Changing a minibinder against 4-oxalocrotonate tautomerase

The target is 4-oxalocrotonate tautomerase from Atopomonas hussainii.

Target sequence: MPLYNLACRTPLSATQRQSVATLITQAHCHVTTALPHYVNVVFSDNWALPAGIEVSILGGVRIGGTRTHAVVEKLKRALVAATAQGCGLTPAAVAISTVGMPAQWIIEGGEVMPEPGAEPGANHPQAQHQAQ

Starting binder: MPRFYLVNVEGFSPPQADRFFVQAVALAREFVELYREDPDSVTRESLIAMAGSYYSIAEEVGARNPRHRERAREFKRELKRMMDELER

Backbone model:
């Protein structure tokens, strides 16, 4: 399950946060060709970000067991665009940094899941019963 | 003082909360290392925001379900250690 951290200079409304989280989830699933599932998005505000930056994104990237540069760059652009759209910003006002994550996360969050307990949808209720 | 707002955390079952603690520690370590190796690649403010968000999630998960209270305390201590190392 991806986790994106959005540090904002100024507060977003609850409606904006929900819209941004939806757009980010859509961008993530489209680029990674993952089964639809919720992405966790965490917002915080009142940060003194660099001049011209209104939102800064940090996230882990898991792509089909391997990370290709092209897929990562496409994902970063899509996440910036989604955030800008949901916040009413230009993409230039959104910064992003990503790091790679272990392949185990991809099996649960981005790959076809052959086993029980992995189900597409909000909050993955059946997946929540799997033991760690 | 920054405020933290979580979206989709409400769906955390006990197994998802356990997975969060493991994955968030790993992610926090990777970003701290990236900042140390290449400070132009990620802003310090973004790292602090990330740590605060994970701290807030751990507090909510531990408060919501007693089975996670000790795990959340452990996680918060590890996260604080990583962030203290960033400052010094």
């Amino acid at each position: 399950m991806p986790l994106y951290n959005l540090a904002c200079r100024t507060p977003l409304s609850a409606t904006q946060r929900q819209s941004v989280a939806t757009l980010i989830t859509q961008a993530h699933c489209h680029v990674t060709t993952a089964l639809p599932h919720y992405v966790n998005v965490v917002f915080s505000d009142n940060w003194a970000l660099p001049a011209g930056i209104e939102v800064s994104i940090l996230g882990g990237v898991r792509i089909g067991g391997t990370r290709t540069h092209a897929v990562v760059e496409k994902l970063k652009r899509a996440l910036v665009a989604a955030t800008a759209q949901g916040c009413g910003l230009t993409p230039a006002a959104v910064a992003i940094s990503t790091v790679g994550m272990p392949a185990q996360w991809i099996i649960e969050g981005g790959e076809v899941m052959p086993e029980p307990g992995a189900e597409p949808g909000a909050n993955h209720p059946q997946a929540q019963h799997q033991a760690q | 003082m920054p405020r933290f707002y979580l979206v989709n955390v409400e769906g955390f079952s006990p197994p998802q909360a356990d997975r969060f603690f493991v994955q968030a520690v790993a992610l926090a370590r990777e970003f701290v290392e990236l900042y140390r190796e290449d400070p132009d690649s990620v802003t310090r403010e973004s790292l602090i925001a990330m740590a605060g968000s994970y701290y807030s999630i751990a507090e909510e998960v531990g408060a919501r379900n007693p089975r996670h209270r000790e795990r959340a305390r452990e996680f918060k201590r590890e996260l604080k250690r990583m962030m203290d190392e960033l400052e010094r």

Every structure and every shift in binding described here is computed, not measured.

Q: In which direction does A to G at binder position 49 push predicted binding?

A: Downward. A49, in the binder's second helix, rests against target A7 and W47, and with glycine the binder cannot be placed reliably. Losing the methyl group probably removes a snug contact and loosens the helix. The starting design remains the incumbent.

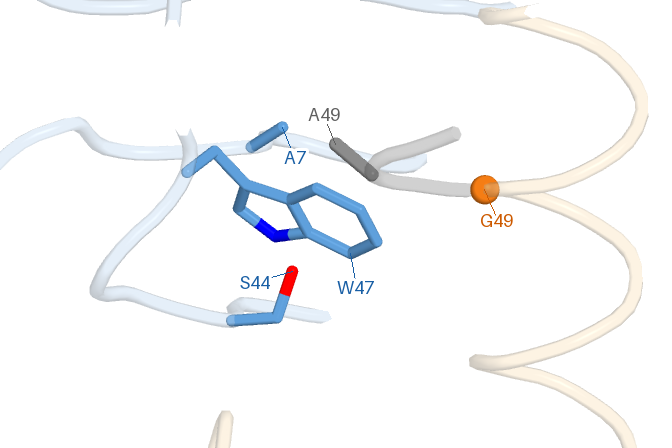
A to G at position 49 near target A7, S44 and W47, with the old side chain gray, the new one orange and target residues blue. Dashes in these pictures mark polar contacts in a single prediction; the text counts only contacts that most of the models share.

Q: Does G to N at position 11 sacrifice predicted binding strength?

A: No, strength improves. This binder loop glycine has no lasting partner, whereas asparagine reaches target N123. Elsewhere, binder F12, E45 and I57 pick up target M1, W47 and L3 respectively, while binder Y54 lets go of target N5, so the benefit may be partly indirect. This design becomes the incumbent.

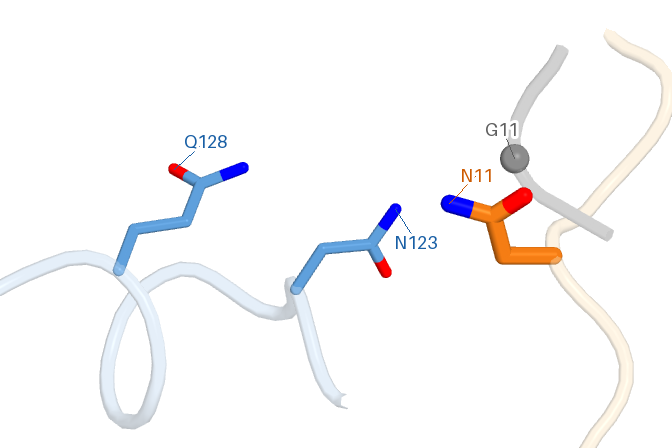
G to N at position 11, with target N123 and Q128.

Q: Do R to K at position 3 and S to T at position 53 make the modelled association less stable?

A: Yes, much less stable. Binder loop residue R3 only grazes target F43 to D45, and lysine finds no steady partner. In the second helix, threonine keeps serine's contact with target V42 but hydrogen-bonds to target S44 instead of N5. The binder shifts and loses the contacts F12, E45 and I57 had just gained. Neither change can be blamed alone, and both are dropped.

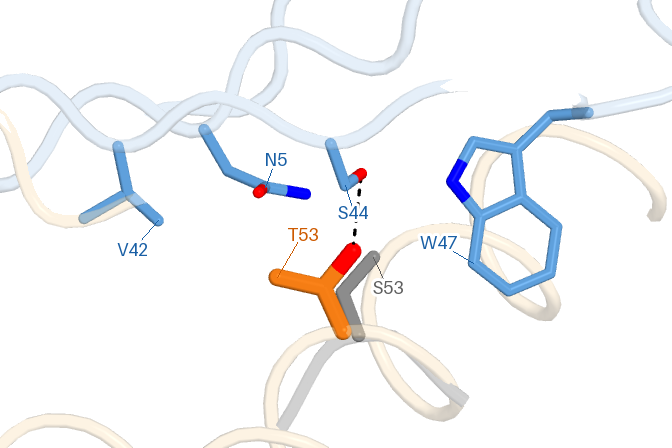
S to T at position 53, the old binder laid onto the new pose, with target N5, V42, S44 and W47.

Q: After S to V at position 46, how well is the binder expected to bind?

A: Probably far less well than before. S46, in the binder's second helix, hydrogen-bonds to target S56 and touches L58. Valine touches both but has no hydroxyl for the bond, and binder contacts with target N5, W47 and M101 are lost. The site seems to suit a small polar side chain. The incumbent stays.

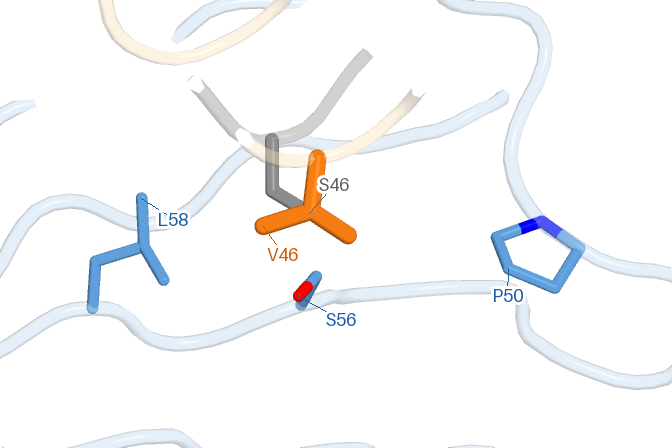
S to V at position 46, with target P50, S56 and L58.

Q: In which direction do E to P at position 10, Q to N at 23 and F to L at 31 push predicted binding?

A: Sharply downward, and the binder's placement becomes uncertain. Its loop residue E10 only brushes target N40. In its first helix, Q23 hydrogen-bonds to the backbone of target M1, and F31 covers target L58, G59 and S97 to V99. Shorter side chains may fall short of those partners, and proline may distort the loop, but the effects cannot be separated. None is kept.

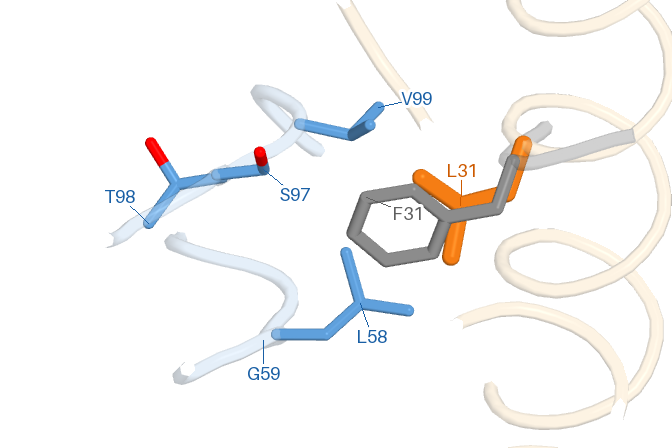
F to L at position 31, with target L58, G59, S97, T98 and V99.

Q: Do Y to F at position 5, E to D at 45 and A to G at 49 sacrifice predicted strength?

A: Yes, a great deal, and no dependable binding arrangement emerges. Y5, on the binder's strand, lies against target R17 and pairs backbones with F43. Binder E45 and A49 both touch target W47. Glycine at 49 has already hurt on its own, so it is a suspect, though the other changes may contribute. The incumbent stays.

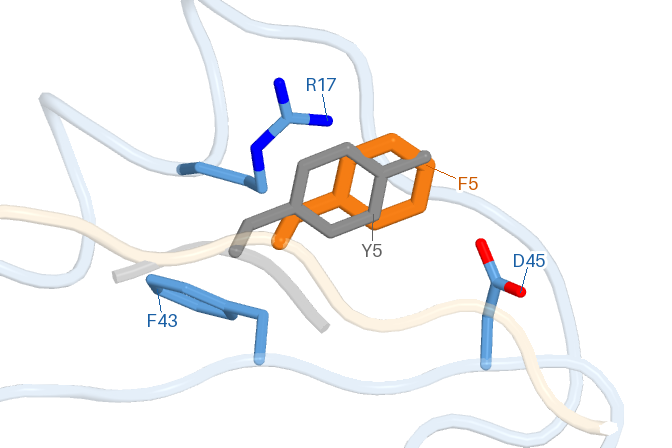
Y to F at position 5, with target R17, F43 and D45.

Q: Do L to F at position 27, E to R at 30 and E to R at 33 make the modelled association less stable?

A: No, it becomes more stable. All lie in the binder's first helix. F27 keeps leucine's contacts with target G60 and M101, and its broader ring adds V61 and V99. R30 still touches target V99 and adds a hydrogen bond to the backbone of G100. Position 33 has no steady partner before or after. The credit cannot be divided from this trial, and all three enter the incumbent.

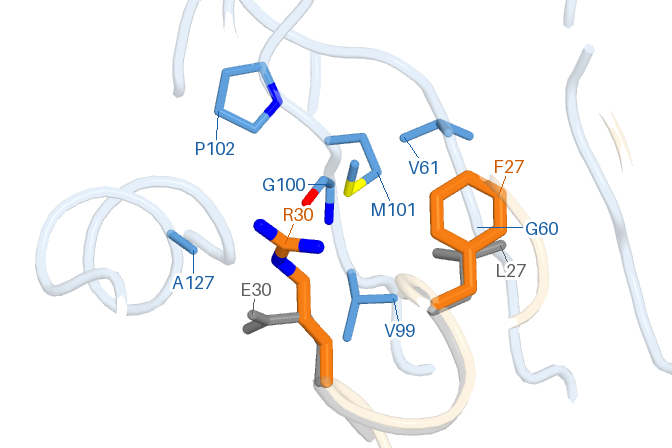
L to F at position 27 and E to R at 30, the old binder laid onto the new pose, with target G60, V61 and V99 to P102.

Q: After A to R at position 26, how well is the binder expected to bind?

A: Probably about as well as before. A26, in the binder's first helix, nestles against target M101 and W105, while arginine only skims W105. The long side chain seems to be tolerated without adding anything, so the incumbent keeps alanine.

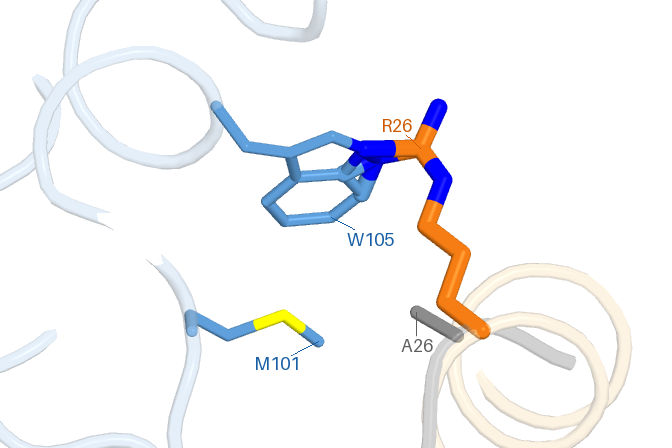
A to R at position 26, with target M101 and W105.

Q: In which direction does R to Q at position 30 push predicted binding?

A: Sharply downward. Glutamine still touches target V99 but loses the hydrogen bond to the G100 backbone, and binder E45 loses target A48. This lone change shows that R30 matters in the model, probably because its long side chain can deliver a hydrogen-bond donor to that backbone. R30 stays.

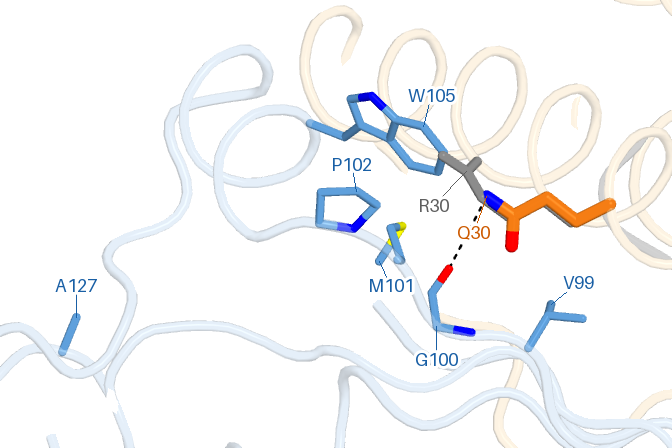
R to Q at position 30, with target V99 to P102 and W105.

Q: Does P to M at position 2 sacrifice predicted strength?

A: Yes, heavily. P2, in the binder's opening loop, sits against target W47, and with methionine the binder has no well-defined place. Proline's rigid ring often fits well against tryptophan, which a flexible chain may not reproduce. The incumbent stays.

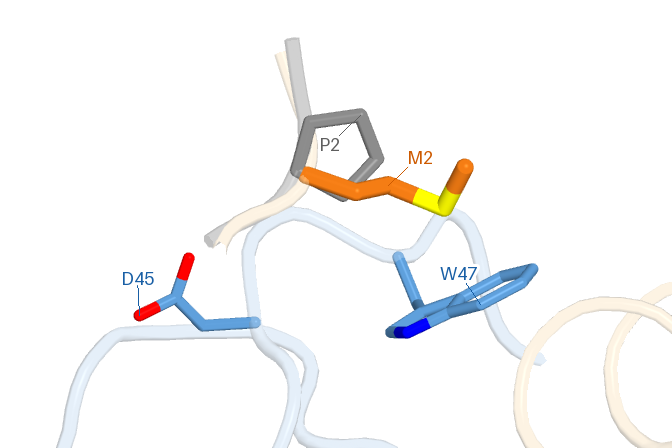
P to M at position 2, with target D45 and W47.

Q: Do R to K at position 3 and N to K at 8 make the modelled association less stable?

A: No, it becomes far more stable. Position 3 only grazes the target with either residue. In the loop after the binder's strand, N8 hydrogen-bonds to target T25, whereas K8 bonds to the backbones of target H37 and V39 and to N40. The binder shifts: its V7 gains target R17 and Q18 and its V9 gains A21, though its F27 loses V99. K8 looks the likelier cause, since its amine suits backbone carbonyls, but it is not tested alone. Both lysines enter the incumbent.

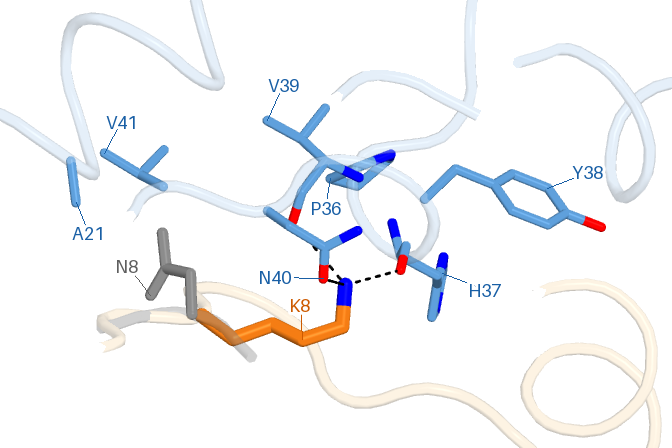
N to K at position 8, with target A21 and P36 to V41.

Q: After V to M at position 7, F to L at 12 and F to L at 20, how well is the binder expected to bind?

A: Probably far less well than before. On the binder's strand, M7 keeps valine's partners, and in its first helix L20 still touches target M1. Binder loop residue F12, however, spans target M1, H37 and Y38, while leucine scarcely reaches H37. The binder shifts, and its Q23 loses the bond to target M1. The missing ring at 12 is a plausible but unproven cause. None is kept.

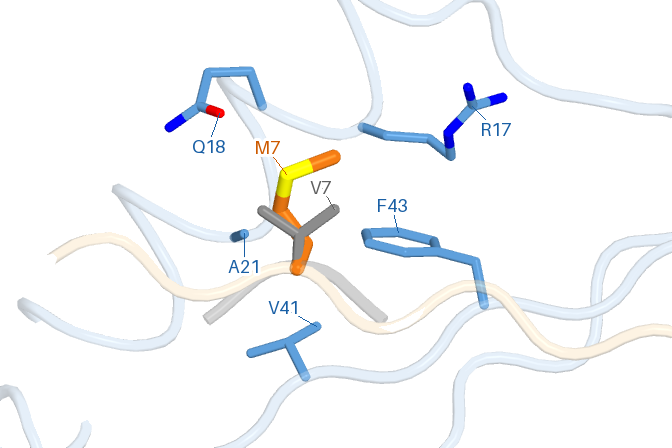
V to M at position 7, with target R17, Q18, A21, V41 and F43.

Q: In which direction does E to Y at position 10 push predicted binding?

A: Sharply downward. Both side chains touch target P36 and H37 from the binder's loop, so local contacts do not explain the drop. Farther off, binder Q23 loses target M1's backbone, M113 and Q132, which hints at an indirect effect. E10 stays.

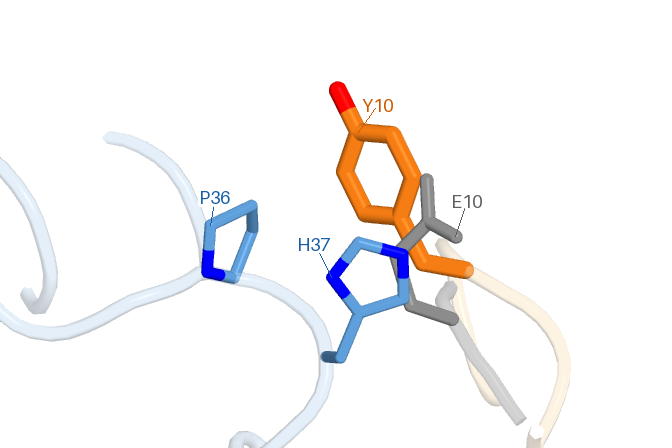
E to Y at position 10, with target P36 and H37.

Q: Does M to Y at position 50 sacrifice predicted strength?

A: Yes, a great deal. M50, in the binder's second helix, only lightly meets target L3 and L58. Tyrosine makes firmer contact with L58, but binder V9 loses target A21 and binder F12 loses H37 and Y38. The bulky ring may be nudging the binder out of position. M50 stays.

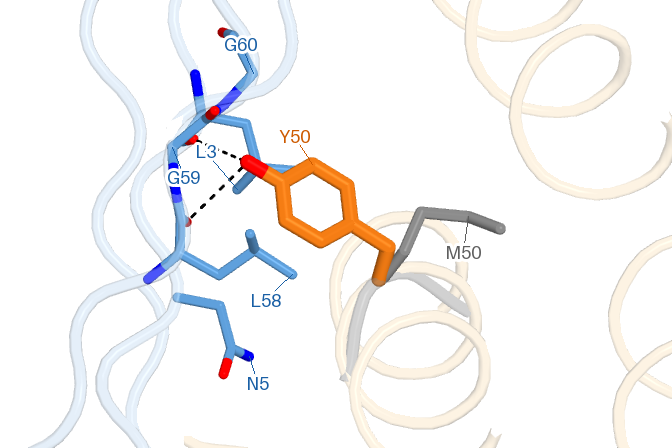
M to Y at position 50, with target L3, N5 and L58 to G60.

Q: Do K to R at position 8, Q to E at 23 and E to K at 45 make the modelled association less stable?

A: Yes, much less stable. Binder R8 keeps the bonds to target H37 and N40 but misses V39. Binder Q23 touches target M1, I106 and M113 and hydrogen-bonds to M1's backbone, E108 and Q132; glutamate keeps only the M1 bond, perhaps repelled by E108. Binder K45 still touches target W47 and adds a bond to A48's backbone. The binder shifts, and blame cannot be assigned to one change. The incumbent stays.

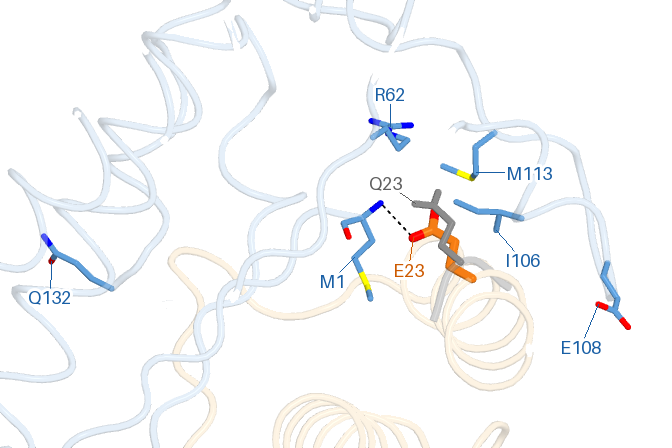
Q to E at position 23, with target M1, I106, E108, M113 and Q132.

Q: After Y to M at position 5 and I to Q at 57, how well is the binder expected to bind?

A: Probably far less well than before, and its position becomes uncertain. Binder Y5 lies against target R17 and F43, and I57, in the second helix, meets target N40 and V42. Losing the ring or putting a polar group beside V42 could each undermine the fit along this target strand. Neither is kept.

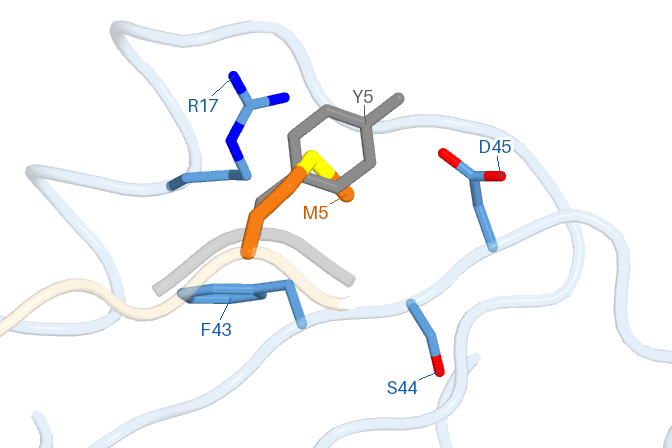
Y to M at position 5, with target R17 and F43 to D45.

Q: In which direction do Y to V at position 5, Q to V at 16 and F to W at 27 push predicted binding?

A: Downward. Binder V5 keeps target R17 and the backbone pairing with F43, but otherwise loses touch with F43. In the first helix, V16 keeps target Y38 but loses H37, and W27 trades target R62 for V99 and G100. Binder F12 also loses target H37 and Y38. Whatever the larger ring offers, the combination falls short, and the incumbent stays.

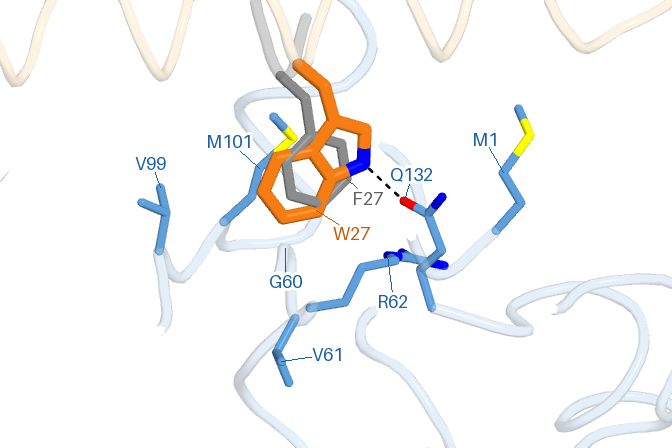
F to W at position 27, with target G60 to R62, V99 and M101.

Q: Do R to K at position 19, F to V at 27 and R to E at 33 sacrifice predicted strength?

A: Yes, heavily. In the binder's first helix, K19 touches target Q132, which arginine only brushed. V27 keeps target M101 but loses G60 to R62, and E33 loses arginine's contact with target W105. Binder R30's bond to target G100 also goes. The helix probably loses its grip, though no single change is isolated. None is kept.

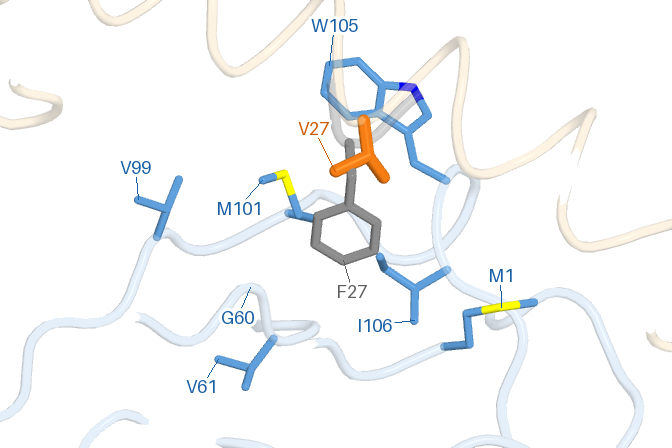
F to V at position 27, with target G60, V61, V99 and M101.

Q: Do P to L at position 2 and F to M at 20 make the modelled association less stable?

A: Yes, much less stable. Binder L2 still touches target W47 and binder M20 still touches target M1, so their own contacts do not explain it. Elsewhere, binder V7, V9 and F12 lose target R17, A21 and M1 respectively. The result fits a preference for proline at 2, but position 20 may share the blame. The incumbent stays.

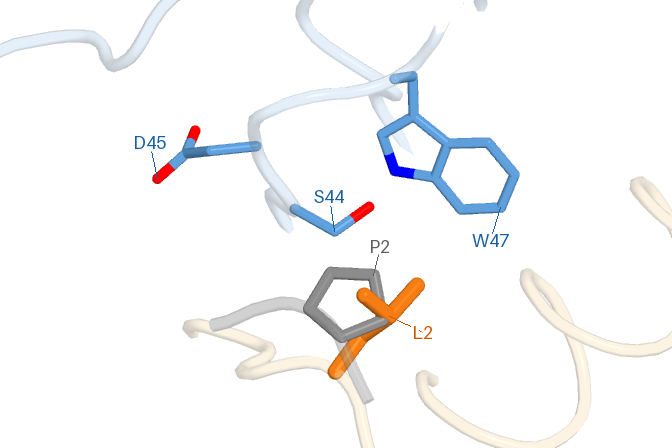
P to L at position 2, with target S44, D45 and W47.

The best design overall carries K3, K8, N11, F27, R30 and R33. It is predicted to bind far better than the start, and its interface is modelled with confidence.

Final binder: MPKFYLVKVENFSPPQADRFFVQAVAFARRFVRLYREDPDSVTRESLIAMAGSYYSIAEEVGARNPRHRERAREFKRELKRMMDELER

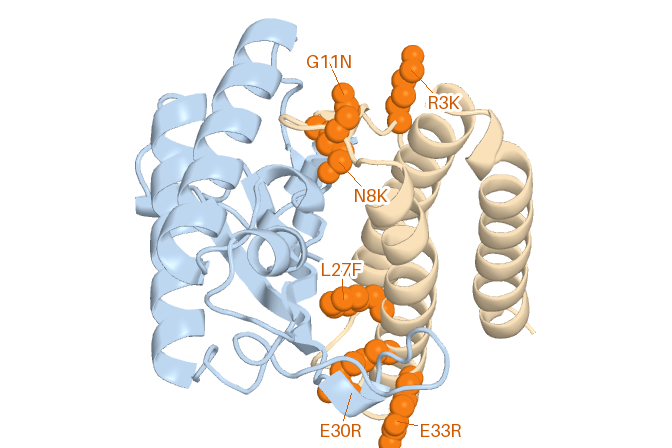
The final complex, target pale blue and binder pale orange, with side chains that differ from the start as orange spheres.

The predictions favor a binder strand that pairs with target V41 and F43 through Y5 and V7, followed by a loop with lysine at 8 to bond to target H37, V39 and N40, and an aromatic ring at 12 against target M1, H37 and Y38. Along the first helix, they favor glutamine at 23 near target E108, phenylalanines at 27 and 31 over the target strands bearing L58 to R62 and V99 to M101, and arginine at 30 to reach the G100 backbone. Much of this evidence comes from combined changes.

Single changes give the firmest predictions. They favor R30, asparagine over glycine at 11, proline at 2 and alanine at 49 beside target W47, and a small polar serine at 46 by target L58. They argue against shortening R30, making position 2 or 49 more flexible, putting valine at 46, or adding tyrosine at 10 or 50, where keeping or firming a local contact comes with losses elsewhere.